# Side-chain substitutions in a minibinder against a Streptomyces PLAT domain-containing protein

The target is a PLAT domain-containing protein from Streptomyces.

Target sequence: MAEITKVNVQLITATESEANVGGWVYVSIAGREFSLDADHNDFEPGDNFTYTFGEGSNVLYADRNDPRFPALDTDDLDRYPVYLRYEPPGSEPNESWCLERVIVTVNPGGEFTARYDNLRLAGSAANQKIWLGQRYGKAVNLRRV

Starting binder sequence: GEELEKSLKELKKYAKAFIEAANKLIEVLKSGNYSKKEKSKAKHDYSFDLGFVLLIIDHILKQ

Predicted complex (target, then binder):
Amino acid sequence: MAEITKVNVQLITATESEANVGGWVYVSIAGREFSLDADHNDFEPGDNFTYTFGEGSNVLYADRNDPRFPALDTDDLDRYPVYLRYEPPGSEPNESWCLERVIVTVNPGGEFTARYDNLRLAGSAANQKIWLGQRYGKAVNLRRV
Amino acid sequence: GEELEKSLKELKKYAKAFIEAANKLIEVLKSGNYSKKEKSKAKHDYSFDLGFVLLIIDHILKQ
Repeated sequence: MAEITKVNVQLITATESEANVGGWVYVSIAGREFSLDADHNDFEPGDNFTYTFGEGSNVLYADRNDPRFPALDTDDLDRYPVYLRYEPPGSEPNESWCLERVIVTVNPGGEFTARYDNLRLAGSAANQKIWLGQRYGKAVNLRRV
Repeated sequence: GEELEKSLKELKKYAKAFIEAANKLIEVLKSGNYSKKEKSKAKHDYSFDLGFVLLIIDHILKQ
């Protein structure tokens, strides 16, 4: 068991995704959702950005997006689903976003590092891409690798 | 102890932040002068701040 002090989320938006997508993206780890919101033009086609939570944070509302408070620990990783969720704006039910890659790393470089990935997005014969939205489904599960 | 006192202080701080987010949401929904993006942000901030307050409460109640 270790405290969770840092979470990195690498997020790649597919080039076929629409520009100026509205809505919000979250990653859930240890029973808690974190908002992927930075001083960055988030979720634009071809975007490749790493969101850091906790130690070395680059996200907005960093104090509310901090795995160190309320404290989380690595035992909670096995208790709860790890997933990415896209919430489109309520006024735009046809808004959609095309996800190319998401990689979650808990406690990077530490003693209790955990990495989460999705096999359909991992670069086997082709980087498969997943459309998310109100009509397409809003979430993808990640697995510990 | 000091851990509980710290958590109660943080609860007070973020409960106030949640009330401010709620007031902003009410303003945004009552006025016709806010964009779709601004409405979406106000709804997000309200929900996210509420969730954070609930996380702190849960943390306190587990002690």

All structures and effects described here come from computation, and none has been measured by experiment.

## The central stretch of helix 2

The first mutant, F52E, is predicted to bind far more weakly than its parent, the starting design. Binder F52, on helix 2, rests against target R64, F69 and P70, whereas the mutant cannot be placed reliably on the target. Glutamate probably fails to replace the ring's nonpolar packing, even with an arginine nearby.

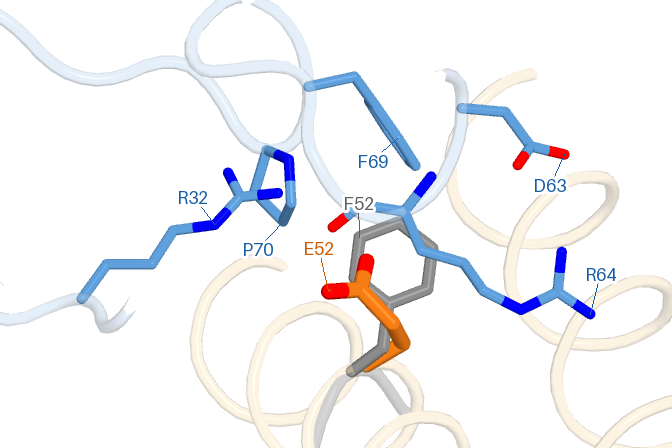
F52E laid onto the parent's pose, with the old side chain gray, the new one orange and target residues, including R64, F69 and P70, blue. Each close-up shows one of several predicted models, with close polar atoms joined by dashes; the text counts only contacts that most of the models share.

The D49Q variant's predicted affinity sinks far below the parent's. Binder D49, about a turn from F52, forms a salt bridge with target R64, and no dependable binding mode emerges with glutamine. The amide can still form hydrogen bonds, so the lost charge, or the extra length, is the likely cause.

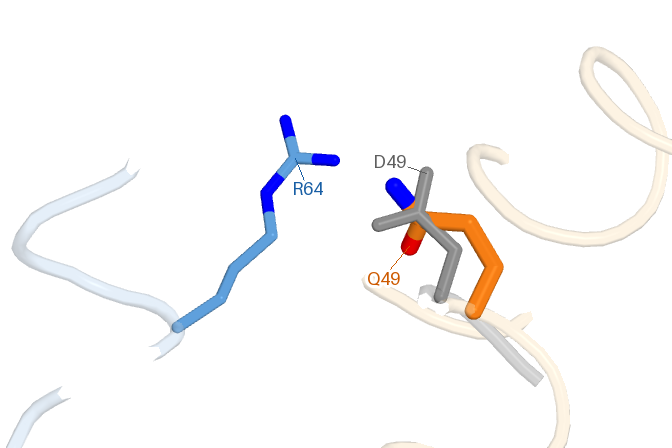
D49Q beside target R64.

Per the model, H44R with K62Y lowers affinity. Binder H44 lies against target W24 and Y26 and hydrogen-bonds to S35, while binder K62, near the end of the helix, has no lasting partner. The mutant's placement is uncertain. Arginine may fit this aromatic patch less well than a compact ring, but the two substitutions cannot be separated.

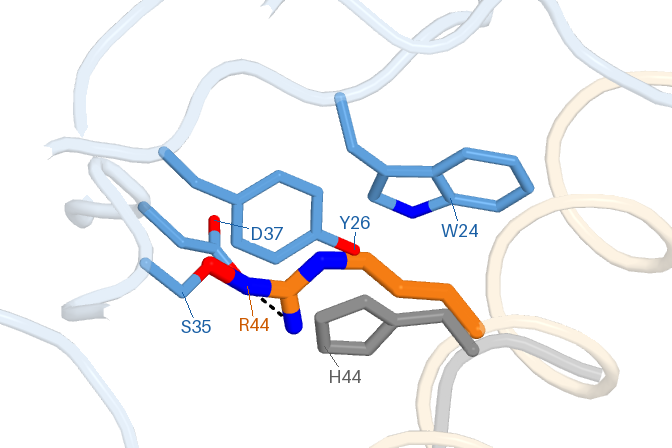
H44R among target W24, Y26, S35 and D37.

A binder combining E10F with F52E is expected to bind much more weakly than the parent. Binder E10, on helix 1, touches target F69, as F52 does, and the mutant has no well-defined position. F52E alone suffices for a large loss, and a new ring on the neighbouring helix does not rescue it.

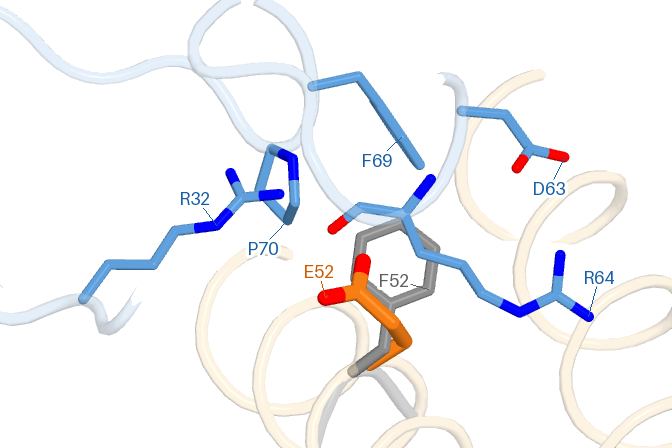
F52E laid onto the parent's pose, near target R64, F69 and P70.

The computed affinity of F52Q falls far below the parent's. The packing against target R64, F69 and P70 gives way to no trustworthy arrangement. Because glutamine is neutral, the trouble with glutamate probably goes beyond charge to the loss of the phenyl ring itself.

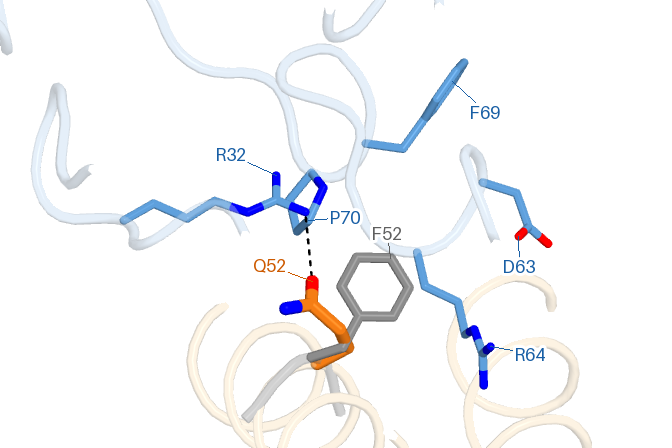
F52Q facing target R64, F69 and P70.

## The C-terminal end of helix 2

In the model, H59Y boosts affinity, and this mutant becomes the parent. Both the old and the new binder side chain lie against target P70. The larger tyrosine ring may cover the proline better, a common favourable pairing, although the unchanged partner leaves that explanation open.

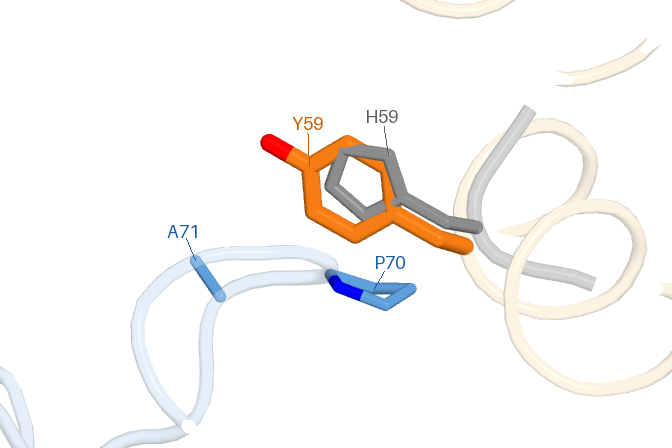
H59Y next to target P70 and A71.

The mutant carrying L55K, I56L and K62R is predicted to bind more strongly than the parent, and all three substitutions are carried forward. Binder K55 retains leucine's contacts with target R32 and P70 and adds a hydrogen bond to the backbone of target A30. Binder L56 meets target F69 and P70, as isoleucine did. Binder R62 makes a new salt bridge with target D76, though it also approaches the like charge of target R79.

Further along the helix, binder K36 switches its salt bridge from target E92 to E95, and binder S40 and K41 gain packing against target P89 and W24, respectively. The new polar interactions plausibly help, but no single substitution can be credited.

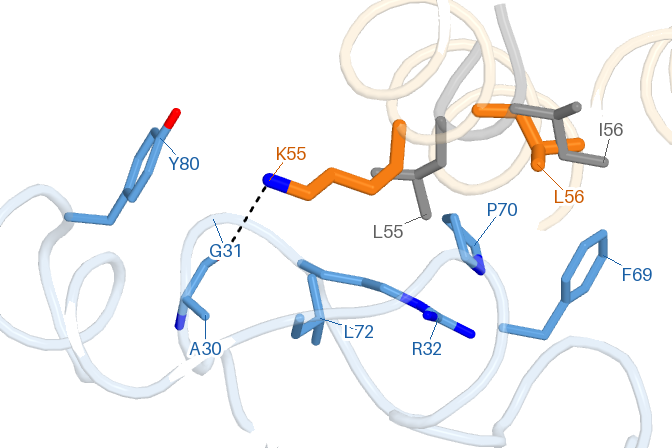
L55K and I56L with target residues including A30, R32, F69 and P70.

## The surface facing target R32, R64 and P70

The F52V variant's modelled affinity drops far below that of the new parent. Here binder F52 contacts target R32 as well as R64, F69 and P70, but the valine mutant finds no convincing fit. Hydrophobicity alone thus seems insufficient, presumably because a short, branched side chain cannot span this site.

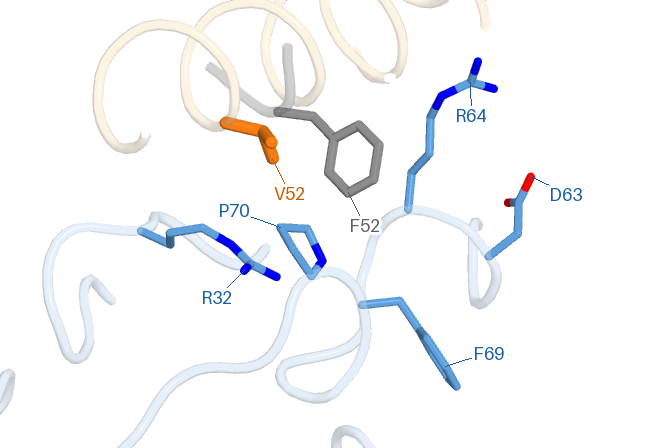
F52V surrounded by target R32, R64, F69 and P70.

According to the model, Y14R with F52W sharply lowers affinity. Binder Y14, on helix 1, hydrogen-bonds to target D63 and leans on D63 and R64; the mutant's contacts cannot be assigned with confidence. Arginine may be repelled by target R64, and tryptophan may be too large for the phenylalanine site. Either or both could account for the loss.

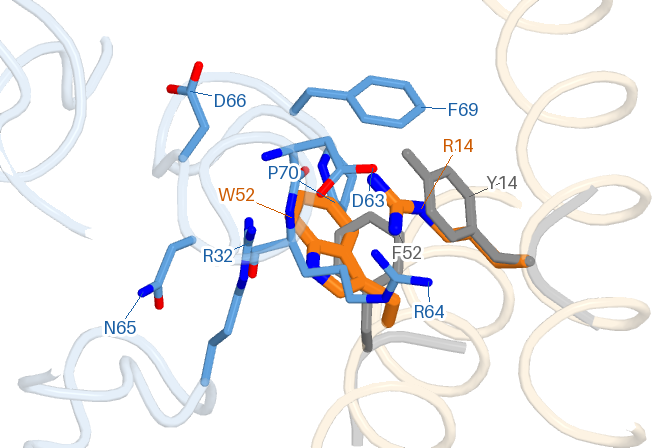
F52W and Y14R laid onto the parent's pose, near target D63, R64, F69 and P70.

With K55L, the binder is predicted to bind far more weakly than the parent. The restored leucine still touches target R32 and P70 but cannot hydrogen-bond to the backbone of A30. Elsewhere, binder K36 returns from target E95 to E92, binder S40 leaves target P89, and binder H44 moves its hydrogen bond from target Y26 to S35. This mutant isolates position 55 and suggests that a bulky aliphatic group there alters how the whole helix sits.

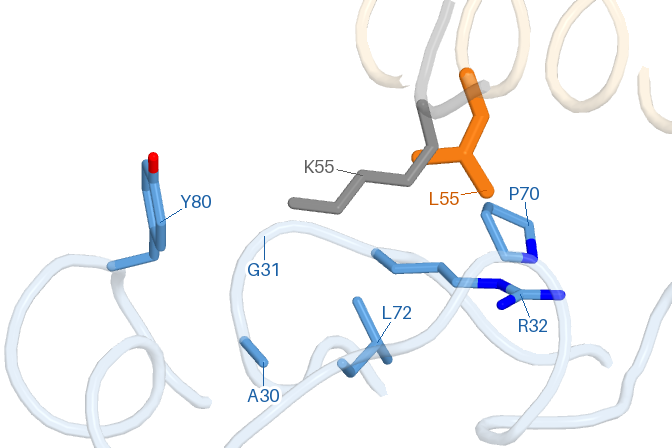
K55L near target A30, R32 and P70.

The expected affinity of the variant with K41Y, D45S and F52Y sinks far below the parent's. Binder K41 and D45 both hydrogen-bond to target Y61, and K41 also lies along target W24. The mutant, which cannot be positioned reliably, changes both partners of Y61 and adds a hydroxyl to the ring that faced target R32, R64, F69 and P70. The share of each substitution is unknown.

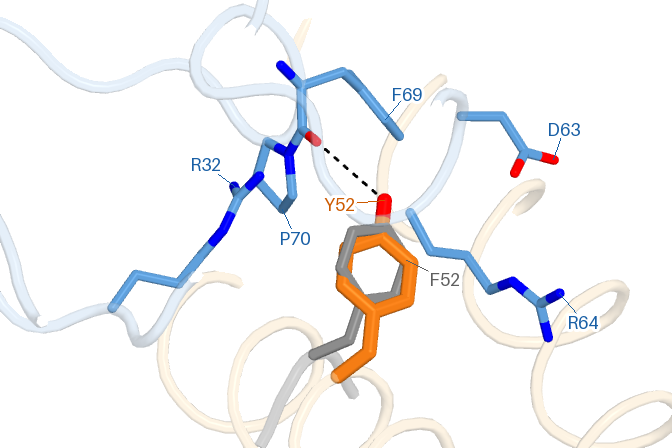
F52Y beside target R32, R64, F69 and P70.

Per the model, Y14L with F52R greatly reduces affinity. No credible complex is obtained. Leucine cannot reproduce the hydrogen bond from binder Y14 to target D63, and arginine at binder position 52 would bring positive charge near target R32 and R64. The result is consistent with a need for F52, but says little about position 14 alone.

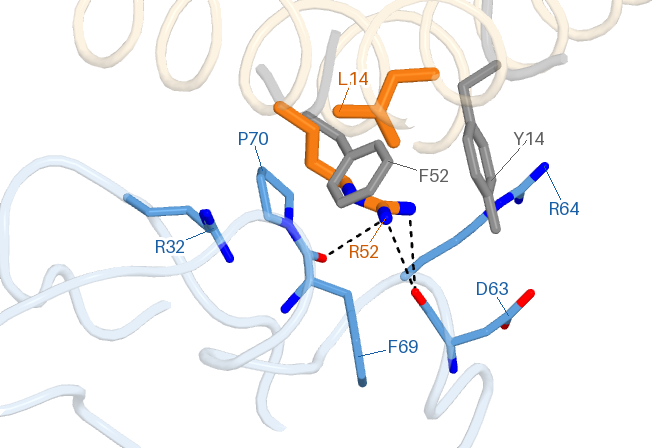
F52R and Y14L with target R32, D63, R64, F69 and P70.

## Helix 1 and the rim of the interface

The mutant combining A17V and K55A is computed to bind more strongly than the parent and replaces it. Binder residue 17, on helix 1, only grazes target R64 as either alanine or valine. Binder A55 gives up the hydrogen bond to target A30 and just brushes R32 and P70, while binder Y14 gains contact with target F69.

These contacts do not readily explain the gain, and neither substitution is isolated. The bond to A30 is evidently dispensable here, so the K55L penalty may owe more to leucine's shape than to the missing bond.

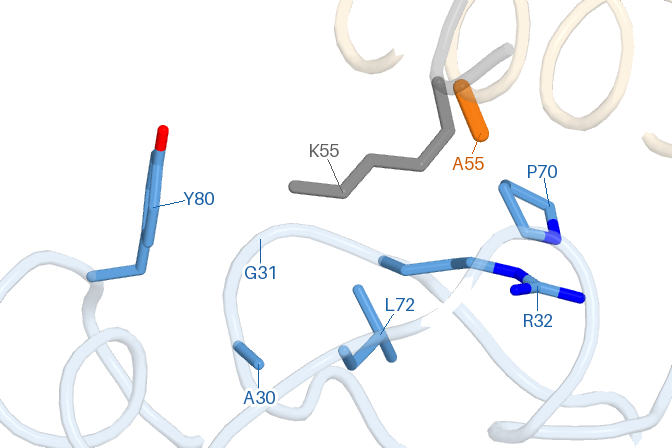
K55A opposite target A30, R32 and P70.

The F18W variant's predicted affinity rises above the parent's, and the tryptophan is kept. Neither ring at this helix 1 position makes sustained contact with the target. However, binder K43 gains a salt bridge with target E87, and binder Y59 now reaches target A71. The effect is probably indirect, perhaps through the way the two helices pack together.

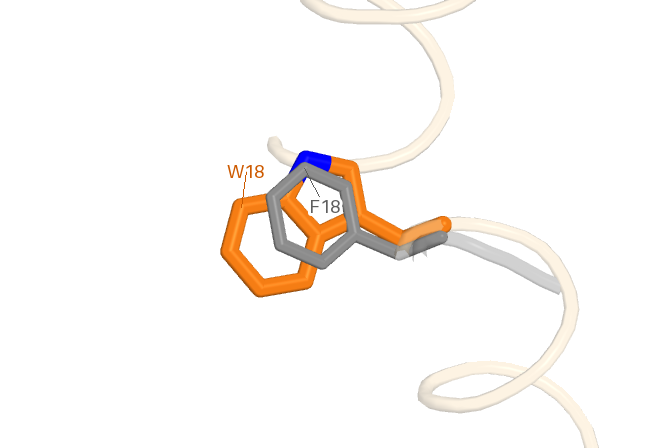
F18W, with no target residue close enough to be drawn.

In the model, V17D, A55L and L56I together lower affinity by a wide margin. Binder D17 forms a salt bridge with target R64, against which valine now packs in the parent. Binder L55 retains target R32, and I56 retains target F69 and P70. Yet binder F48 loses target F34, binder F52 loses target R32, and the bridge from binder R62 to target D76 breaks, although binder K36 gains one with target E92.

New salt bridges apparently do not make up for disturbed central packing. Leucine at position 55 is a suspect, given K55L, but the other two substitutions may contribute.

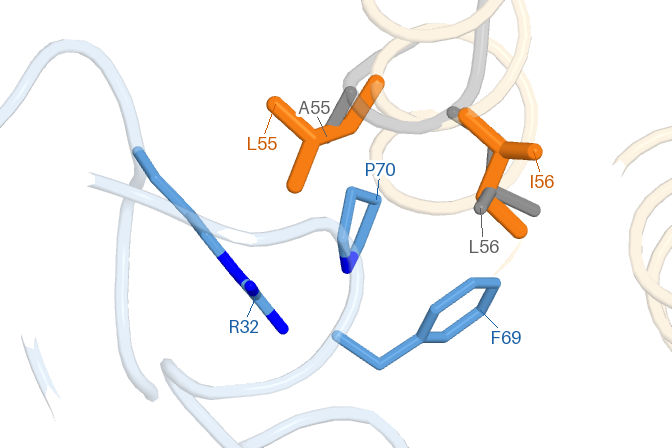
L56I and A55L against target R32, F69 and P70.

A binder with E10W, K43R and A55I is predicted to bind more weakly than the parent, which is retained. Binder W10 keeps the contact with target F69, R43 keeps the salt bridge with target E87, and I55 reaches target P70 in addition to R32. Meanwhile, binder L56 loses target F69, binder K36 shifts from target E95 to E92, and binder S40 trades target P89 for a hydrogen bond to the backbone of target G22. The partial resemblance to K55L points to aliphatic bulk at position 55, without proving it.

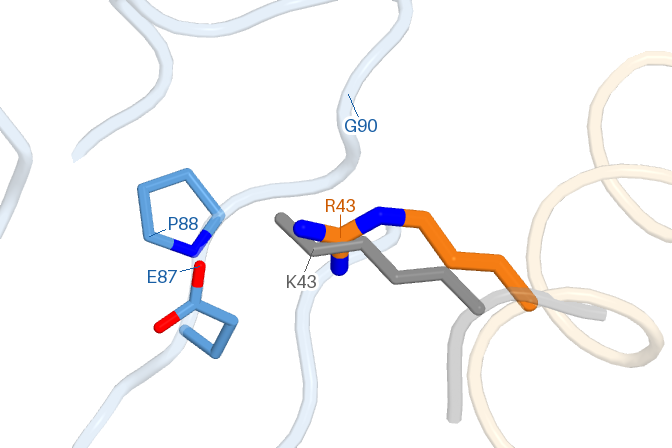
K43R near target E87, P88 and G90.

## The interface as a whole

The best design is the mutant obtained with F18W, which carries A17V, F18W, L55A, I56L, H59Y and K62R relative to the start. It is predicted to bind far more strongly than the starting design, and its interface is modelled with confidence.

Best binder sequence: GEELEKSLKELKKYAKVWIEAANKLIEVLKSGNYSKKEKSKAKHDYSFDLGFVLALIDYILRQ

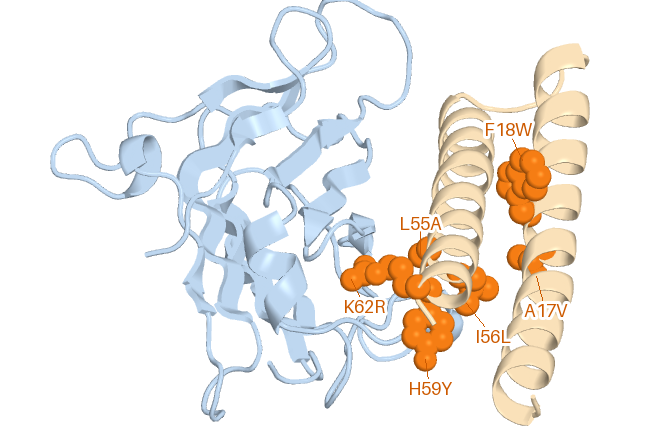
The whole final complex, with the target pale blue, the binder pale orange and the side chains that differ from the start as orange spheres.

The predictions favour a binder centred on phenylalanine at position 52, against target R32, R64, F69 and P70, and aspartate at 49, paired with target R64. Binder Y14, H44 and F48 extend this centre with aromatic packing, while binder S40 hydrogen-bonds to target W24, and K41 and D45 to target Y61. None of these supporting residues is tested alone.

Around the centre, the predictions favour tyrosine at 59, over target P70 and A71, and tryptophan at 18, away from the target. Valine at 17, alanine at 55, leucine at 56 and arginine at 62 are supported only in combinations. Basic side chains at binder positions 36, 43 and 62 complement target E95, E87 and D76.

The predictions argue against replacing F52, whether with a charged, polar or smaller side chain, and the larger aromatics tried there also fare poorly in combination. They likewise disfavour exchanging D49 for neutral glutamine, and placing leucine, or possibly isoleucine, at position 55.